Designing a minibinder against a bacterial antitoxin

How does a small protein hold on to a surface that mixes charged, polar and greasy groups? Our target, a bacterial antitoxin, poses that problem. Its helices present carboxylates and amides, while the neighbouring loops offer an arginine, a methionine and aromatic rings. Covering such a surface strips water from polar groups, and a binder has to offer them something in return.

Here is the target: METPVSAAHPRITIDPNICHGQPTVRGLRYPVQNVREYLASGMTEAEILADYPDLEAEDLRACQAYGAD

And here is the starting binder, 92 residues long: SIFEKYGVFVVRDKNGNVVLIDKNGNELTDAQILKLQDKFIRAVDKGKISIKDVLDELFKLFKETSNPLLRLAFKNIFAYFLGPEEAARLLQ

Predicted complex (target, then binder):
Amino acid sequence: METPVSAAHPRITIDPNICHGQPTVRGLRYPVQNVREYLASGMTEAEILADYPDLEAEDLRACQAYGAD
Amino acid sequence: SIFEKYGVFVVRDKNGNVVLIDKNGNELTDAQILKLQDKFIRAVDKGKISIKDVLDELFKLFKETSNPLLRLAFKNIFAYFLGPEEAARLLQ
């Protein structure tokens, strides 16, 4: 069972057994860095969610908030 | 090549740099490059293509492109499978 990195970032997981300890979304193999790059490339939220159905709108916001810290 | 399954072709521009194009001859956009990045990651995770085949091919192309987003995408693929530290060491 994956545990969030903190209460401030409940959807972000750091687990050494997942993606080499990179921050990931809810223990899924989606590194936060990659998600932030999708958004920075100009992909809309709707496009990302259509392309990556395992992700949710709140996940995208969590990735943005985590990287802002 | 590993790219053709995704309708992507490797060509060289007039300066000799590796460029990725679609079936219509248009250079991939930044968003298309990041989507291709994820397609390789998922295909390897699902066992549809060998990690060695992907990493060996991308290593060769990394040295031959000056496109910053493409170099970033290749680094991200390496970091996903080998970890960020090993990826940085191999692709420095």

Every structure and every verdict on binding here is predicted, not measured.

The binder meets the target mainly through its first and third helices. Each candidate carries one or two substitutions in the best binder so far, which we call the parent.

We begin with lysine 35 to methionine and tyrosine 80 to histidine. Lys35, in the first helix, lies against the target's Met43 and forms a salt bridge with its Asp51. Tyr80, in the third, rests on the target's Cys19, Arg29 and Pro31 and hydrogen-bonds to that arginine. Introduced into the parent, the pair produces a large loss in predicted binding. No reliable bound arrangement emerges, and this candidate alone cannot apportion the blame.

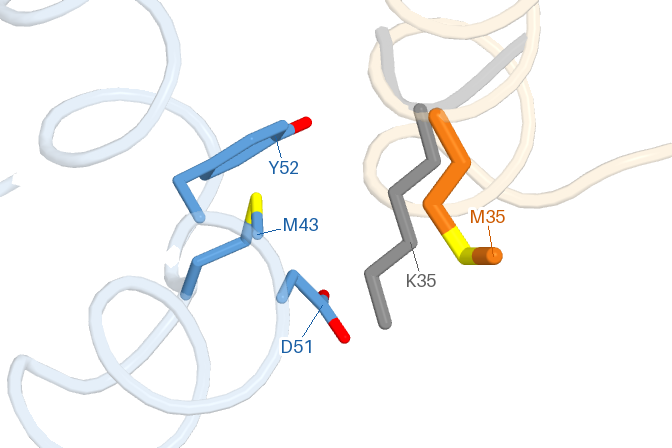
Lysine 35 to methionine, overlaid on the parent's pose, with the old side chain gray, the new one orange, and the target's Met43, Asp51 and Tyr52 blue. Dashes in these pictures mark polar contacts in a single prediction; some don't hold up in repeat predictions, and the text doesn't count them.

Next comes aspartate 45 to asparagine, at a first-helix position that forms a salt bridge with the target's Arg29. In this variant, the modelled bond with the target is far weaker than in the parent. The binder can no longer be placed with confidence. Since asparagine keeps nearly the same shape, the missing negative charge is the likely cause.

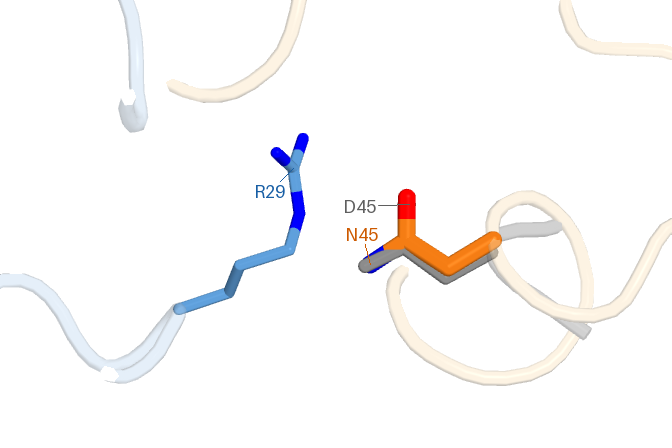
Aspartate 45 to asparagine, beside the target's Arg29.

Now take alanine 79 to glutamate with phenylalanine 81 to leucine. These third-helix residues make backbone hydrogen bonds to the target's Gln22 and His20, respectively. The predicted grip loosens sharply, leaving no trustworthy pose. Side chains can influence how a backbone sits, but we cannot tell which substitution matters here.

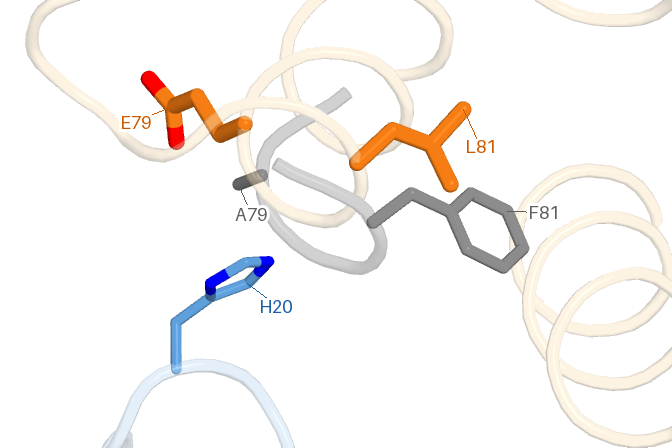
Alanine 79 to glutamate and phenylalanine 81 to leucine, with the target's His20.

Consider isoleucine 41 to serine with tyrosine 80 to aspartate. Ile41, in the first helix, only grazes the target's Asn34, whereas Tyr80 covers the target's Cys19, Arg29 and Pro31. Should the binder carry both, its affinity is expected to fall steeply. No convincing complex forms, perhaps because both substitutions trade a bulky packing group for a small polar one.

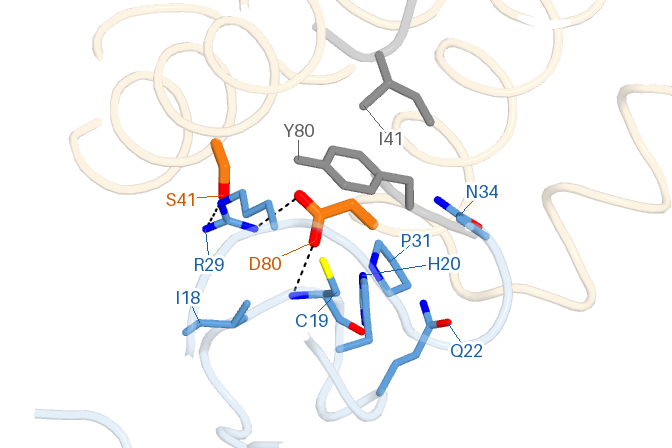
Isoleucine 41 to serine and tyrosine 80 to aspartate, with target residues including Cys19, Arg29, Pro31 and Asn34.

What about lysine 35 to methionine alone, beside the target's Met43 and Asp51? This substitution produces a large loss in computed binding, with no dependable pose. It is therefore enough to account for the first candidate's result. Methionine is long but uncharged, which suggests that the salt bridge matters.

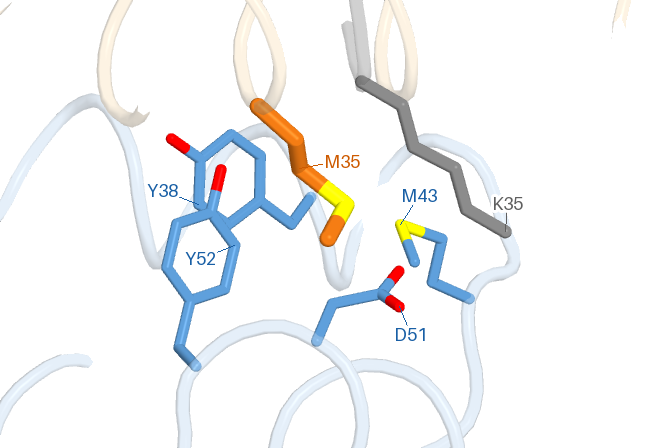
Lysine 35 to methionine, among the target's Tyr38, Met43, Asp51 and Tyr52.

Aspartate 30 to histidine changes a first-helix residue that just brushes the target's Ser41. Here the predicted bond is stronger than in the parent, and the candidate takes over that role. His30 settles against that serine, while the binder's Asp38 gains packing on the target's Tyr38 and a hydrogen bond to its Tyr52. The helix may sit better, and shedding a negative charge near an acidic surface may help.

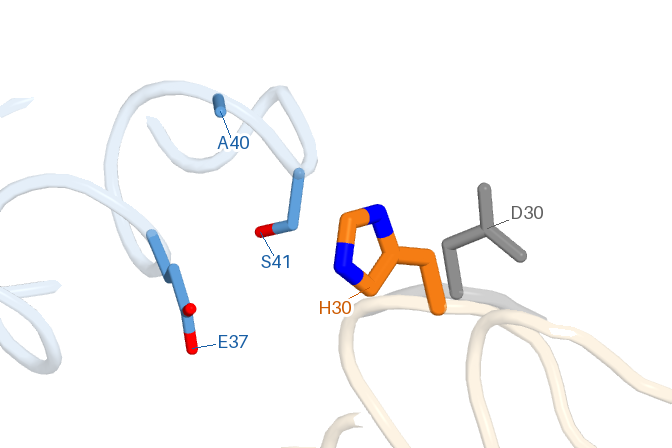
Aspartate 30 to histidine, near the target's Glu37, Ala40 and Ser41.

Leucine 58 to methionine and leucine 69 to aspartate alter the second and third helices, at positions with no lasting target contact. The modelled grip tightens, and both are carried forward. Neither new residue engages the target steadily, although the binder's Leu34 now reaches the target's Met43. The effect is presumably indirect, and neither substitution can claim it alone.

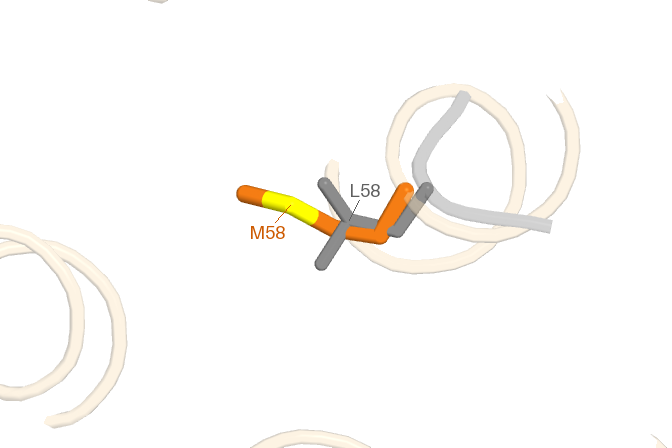
Leucine 58 to methionine, with no target residue near enough to draw.

We turn to aspartate 45 to glutamate with isoleucine 51 to glutamate. Asp45 pairs with the target's Arg29, while the binder's Ile51, in the second helix, has no steady partner on the target. With both substitutions, predicted affinity rises, and this becomes the parent. Glu45 keeps the salt bridge and Glu51 makes no lasting contact. The longer acid may reach the arginine more comfortably, but the contacts do not explain the gain.

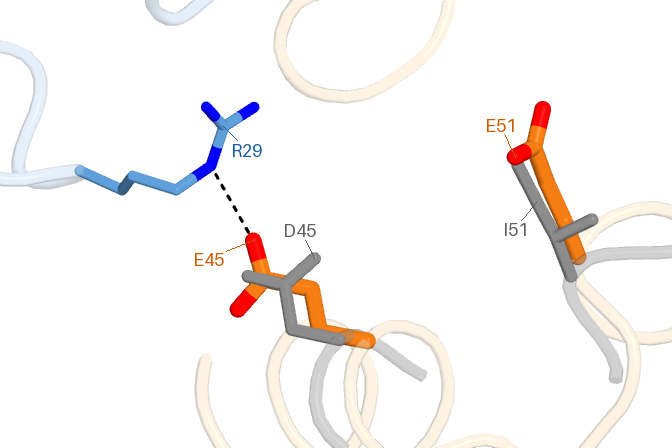
Aspartate 45 to glutamate and isoleucine 51 to glutamate, with the target's Arg29.

Histidine 30 to aspartate restores the original residue beside the target's Ser41. Introduced into the parent, it produces a loss in predicted binding, so histidine stays. The aspartate also lies against that serine, but the binder's Leu34 loses the target's Met43. Histidine's advantage thus seems to involve charge or helix placement more than simply touching the serine.

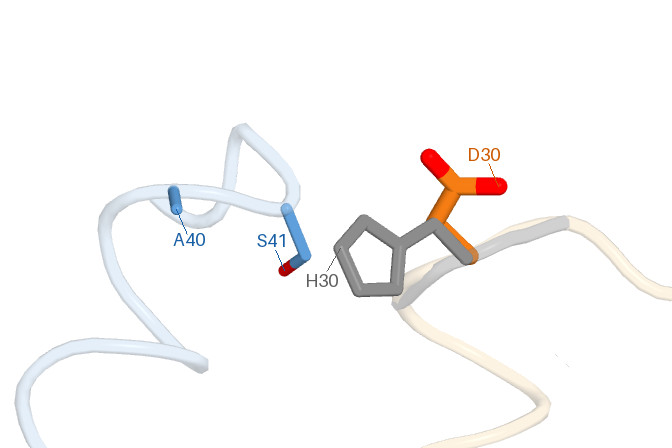
Histidine 30 to aspartate, beside the target's Ala40 and Ser41.

Alanine 79 to serine adds a hydroxyl to the residue whose backbone bonds to the target's Gln22. In this variant, computed binding is about as strong as in the parent, which we keep. The hydrogen bond survives, probably because either small side chain leaves the backbone in place.

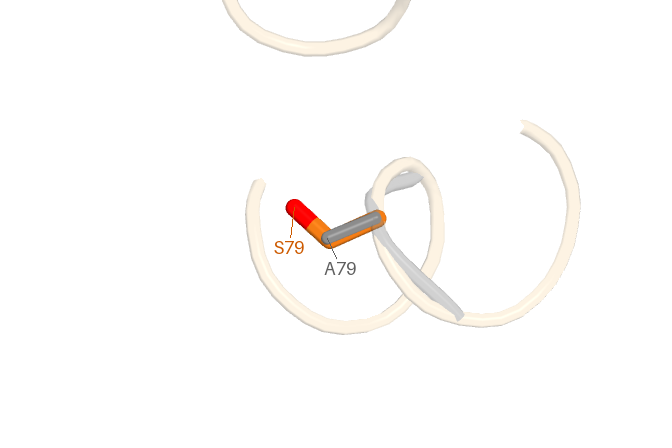
Alanine 79 to serine, with no target residue close enough to show.

Now we pair tyrosine 80 to alanine with phenylalanine 81 to leucine. The tyrosine covers the target's Cys19, Arg29 and Pro31, and the phenylalanine's backbone bonds to the target's His20. The predicted grip loosens greatly, and the binder's placement becomes uncertain. Losing the tyrosine's broad surface is a plausible cause, although Leu81 also appeared in an earlier large loss.

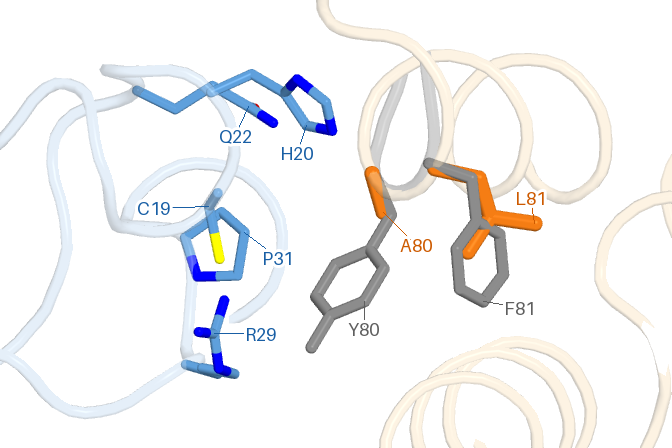
Tyrosine 80 to alanine and phenylalanine 81 to leucine, with the target's Cys19, His20, Gln22, Arg29 and Pro31.

Lysine 35 to histidine replaces a residue that, in the current parent, touches the target's Met43 and bridges both its Glu47 and Asp51. Should the binder carry it, affinity is expected to fall a long way. His35 contacts the target's Met43, Asp51 and Tyr52 and hydrogen-bonds to that aspartate, but both salt bridges vanish. A shorter, mostly neutral ring apparently cannot stand in for lysine's charge.

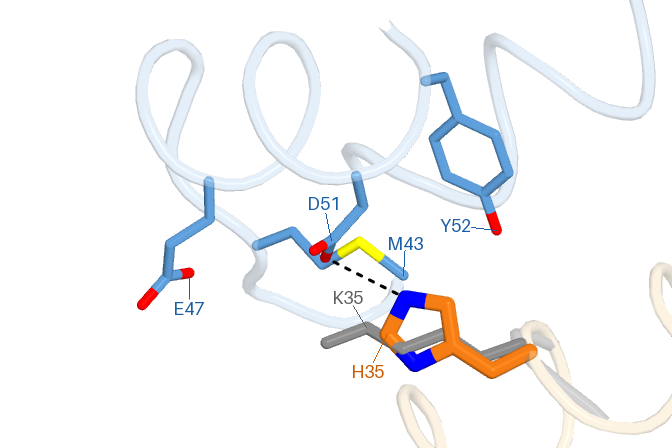
Lysine 35 to histidine, among the target's Met43, Glu47, Asp51 and Tyr52.

Next are leucine 34 to asparagine and leucine 72 to arginine, in the first and third helices. Both leucines touch the target's Glu37, and Leu34 also meets the target's Tyr38 and Met43. Together the substitutions produce a large loss in modelled binding. The new asparagine hydrogen-bonds to the backbone of the target's Glu37, and the arginine pairs with its charge. However, position 34 gives up its other partners, the binder's Ala31 leaves the target's Met43, and the binder's Lys35 loses the target's Glu47. The new polar contacts seem not to repay those losses.

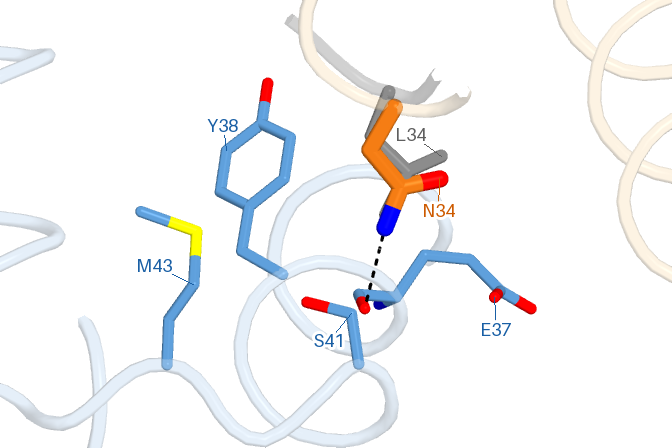
Leucine 34 to asparagine, with the target's Glu37, Tyr38, Ser41 and Met43.

Take alanine 31 to leucine with aspartate 38 to phenylalanine, both in the first helix. The alanine touches the target's Met43, and the aspartate hydrogen-bonds to the target's Tyr38 and Tyr52. The computed grip loosens markedly. Leu31 spreads over the target's Tyr38, Ser41 and Met43, and Phe38 meets the target's Tyr30, Asn34 and Tyr52. Yet the aspartate's hydrogen bonds disappear, along with the bridge to the target's Glu47 and some packing elsewhere. The added bulk may displace the helix.

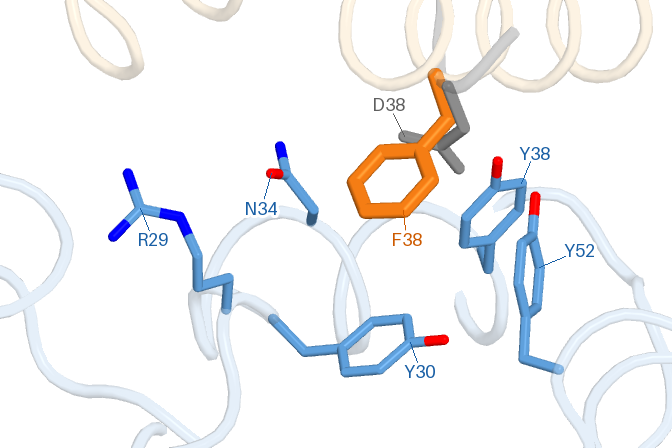
Aspartate 38 to phenylalanine, among the target's Arg29, Tyr30, Asn34, Tyr38 and Tyr52.

Leucine 34 to threonine changes the side chain lying across the target's Glu37, Tyr38 and Met43. With threonine there, predicted affinity falls. The glutamate and tyrosine contacts remain, but the binder's Thr34 and Ala31 both miss the methionine. Leucine's greasy reach probably helps close this patch.

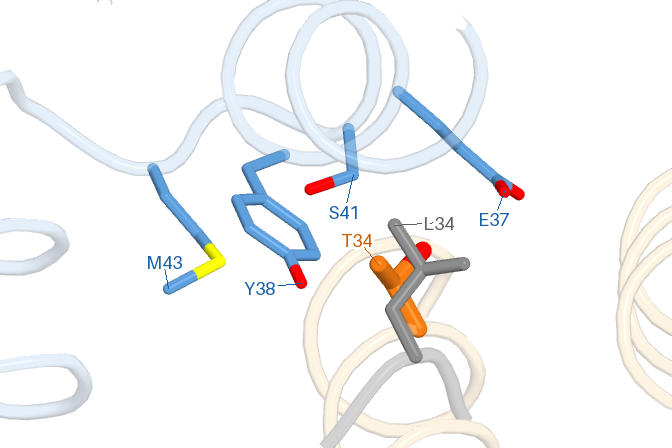
Leucine 34 to threonine, with the target's Glu37, Tyr38, Ser41 and Met43.

Leucine 72 to asparagine comes with tyrosine 80 to arginine. The leucine rests on the target's Glu37, and the tyrosine on its Cys19, Arg29 and Pro31. The pair produces essentially no net change in predicted binding, and the parent stays. Asn72 hydrogen-bonds to that glutamate. Arg80 still covers the target's Cys19 and Pro31, and hydrogen-bonds to its Asn34 and the backbone of its Arg29. Bonds to the target's Gln33 and Gln22 are lost elsewhere, so gains and losses may cancel, with the long arginine doing much of tyrosine's job.

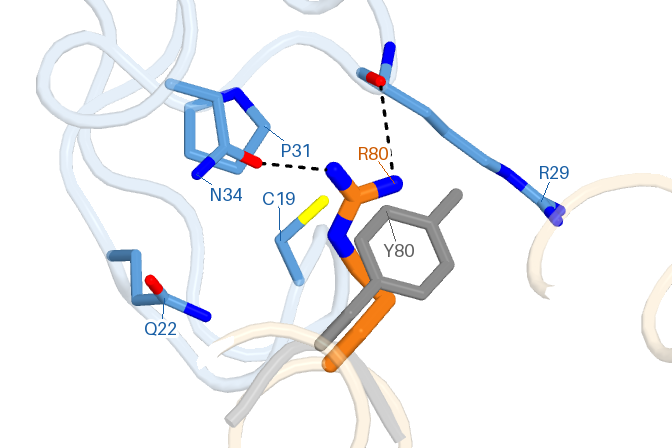
Tyrosine 80 to arginine, with the target's Cys19, Gln22, Arg29, Pro31 and Asn34.

Consider histidine 30 to tyrosine with asparagine 76 to aspartate. His30 touches the target's Ser41, while Asn76, in the third helix, hydrogen-bonds to the target's Gln33 and Glu37. In this variant, the modelled bond is much weaker than in the parent. The new tyrosine keeps the serine contact and bonds to that glutamate. Asp76 holds the glutamine but sets its negative charge beside the glutamate's, and several first-helix contacts slip. Repulsion is a reasonable suspect, though it is not tested alone.

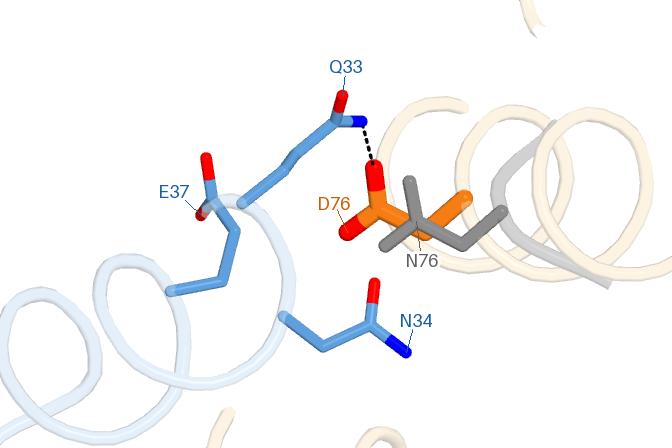
Asparagine 76 to aspartate, beside the target's Gln33, Asn34 and Glu37.

Alanine 31 to leucine and leucine 34 to isoleucine alter two residues that share the target's Met43. The predicted grip loosens severely. Leu31 retains the methionine, Ile34 lies on the target's Glu37, Tyr38 and Ser41, and the binder's Lys35 loses the target's Met43 and Glu47. Both replacements are hydrophobic, so shape appears to matter as well as greasiness.

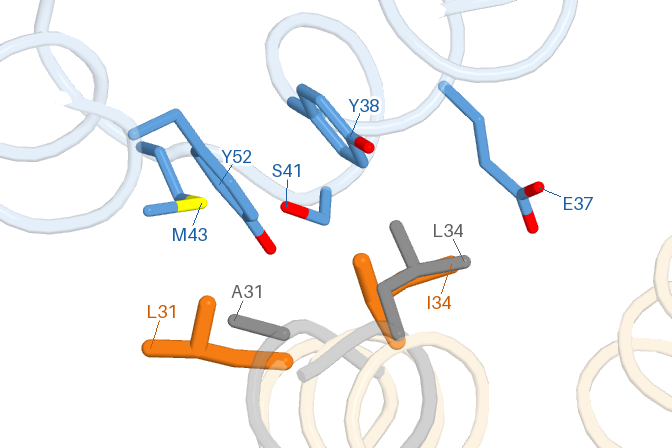
Alanine 31 to leucine and leucine 34 to isoleucine, with the target's Glu37, Tyr38, Ser41, Met43 and Tyr52.

Now take lysine 35 to asparagine with asparagine 76 to arginine. Lys35 bridges the target's Glu47 and Asp51, and Asn76 bonds to the target's Gln33 and Glu37. Should the binder carry both, its affinity is expected to drop sharply. Arg76 touches both former partners and forms a salt bridge with the target's Glu37. Asn35, however, scarcely reaches the target's Asp51 and Tyr52, and the binder's Leu34 and Asp38 lose contacts too. Given the single substitutions at position 35, removing lysine could well suffice.

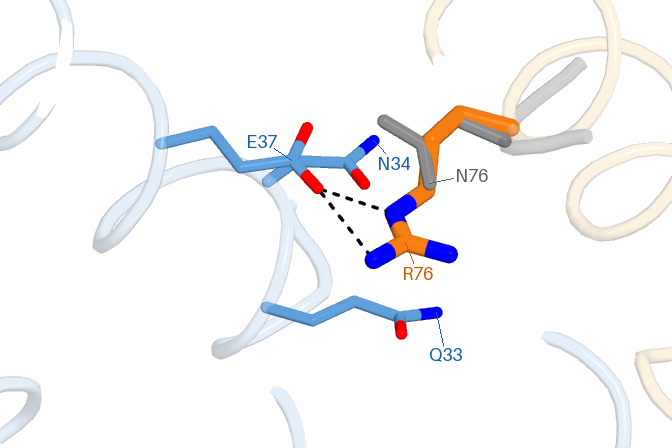
Asparagine 76 to arginine, beside the target's Gln33, Asn34 and Glu37.

The best design overall is therefore the parent carrying aspartate 30 to histidine, aspartate 45 to glutamate, isoleucine 51 to glutamate, leucine 58 to methionine and leucine 69 to aspartate. It is predicted to bind far better than the starting binder, with a confidently modelled interface.

Its sequence is: SIFEKYGVFVVRDKNGNVVLIDKNGNELTHAQILKLQDKFIRAVEKGKISEKDVLDEMFKLFKETSNPDLRLAFKNIFAYFLGPEEAARLLQ

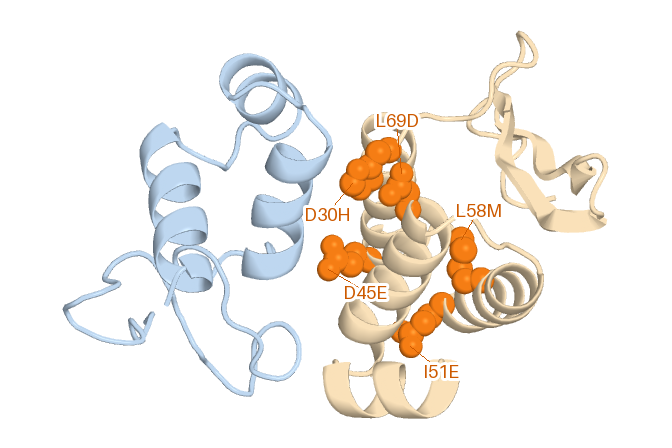
The whole final complex, with the target pale blue, the binder pale orange, and side chains that differ from the start as orange spheres.

So what does this antitoxin want? Along the binder's first helix, the predictions favor complementary charges: lysine at 35 for the target's Glu47 and Asp51, and an acid at 45 for its Arg29. They favor histidine over aspartate at 30, and leucine at 34 against the target's Tyr38 and Met43. Paired substitutions suggest, less firmly, keeping a small alanine at 31 and an aspartate at 38 to accept hydrogen bonds from the target's tyrosines.

On the third helix, where the evidence is also mostly paired, the predictions favor a neutral amide at 76 for the target's Gln33 and Glu37, a small residue at 79, and the existing phenylalanine at 81. Position 80 suits a large side chain that both packs and hydrogen-bonds, tyrosine or possibly arginine. The predictions argue against neutralizing the charge at 35 or 45, crowding or shortening the side chains around the target's Met43, and placing an acid next to its Glu37.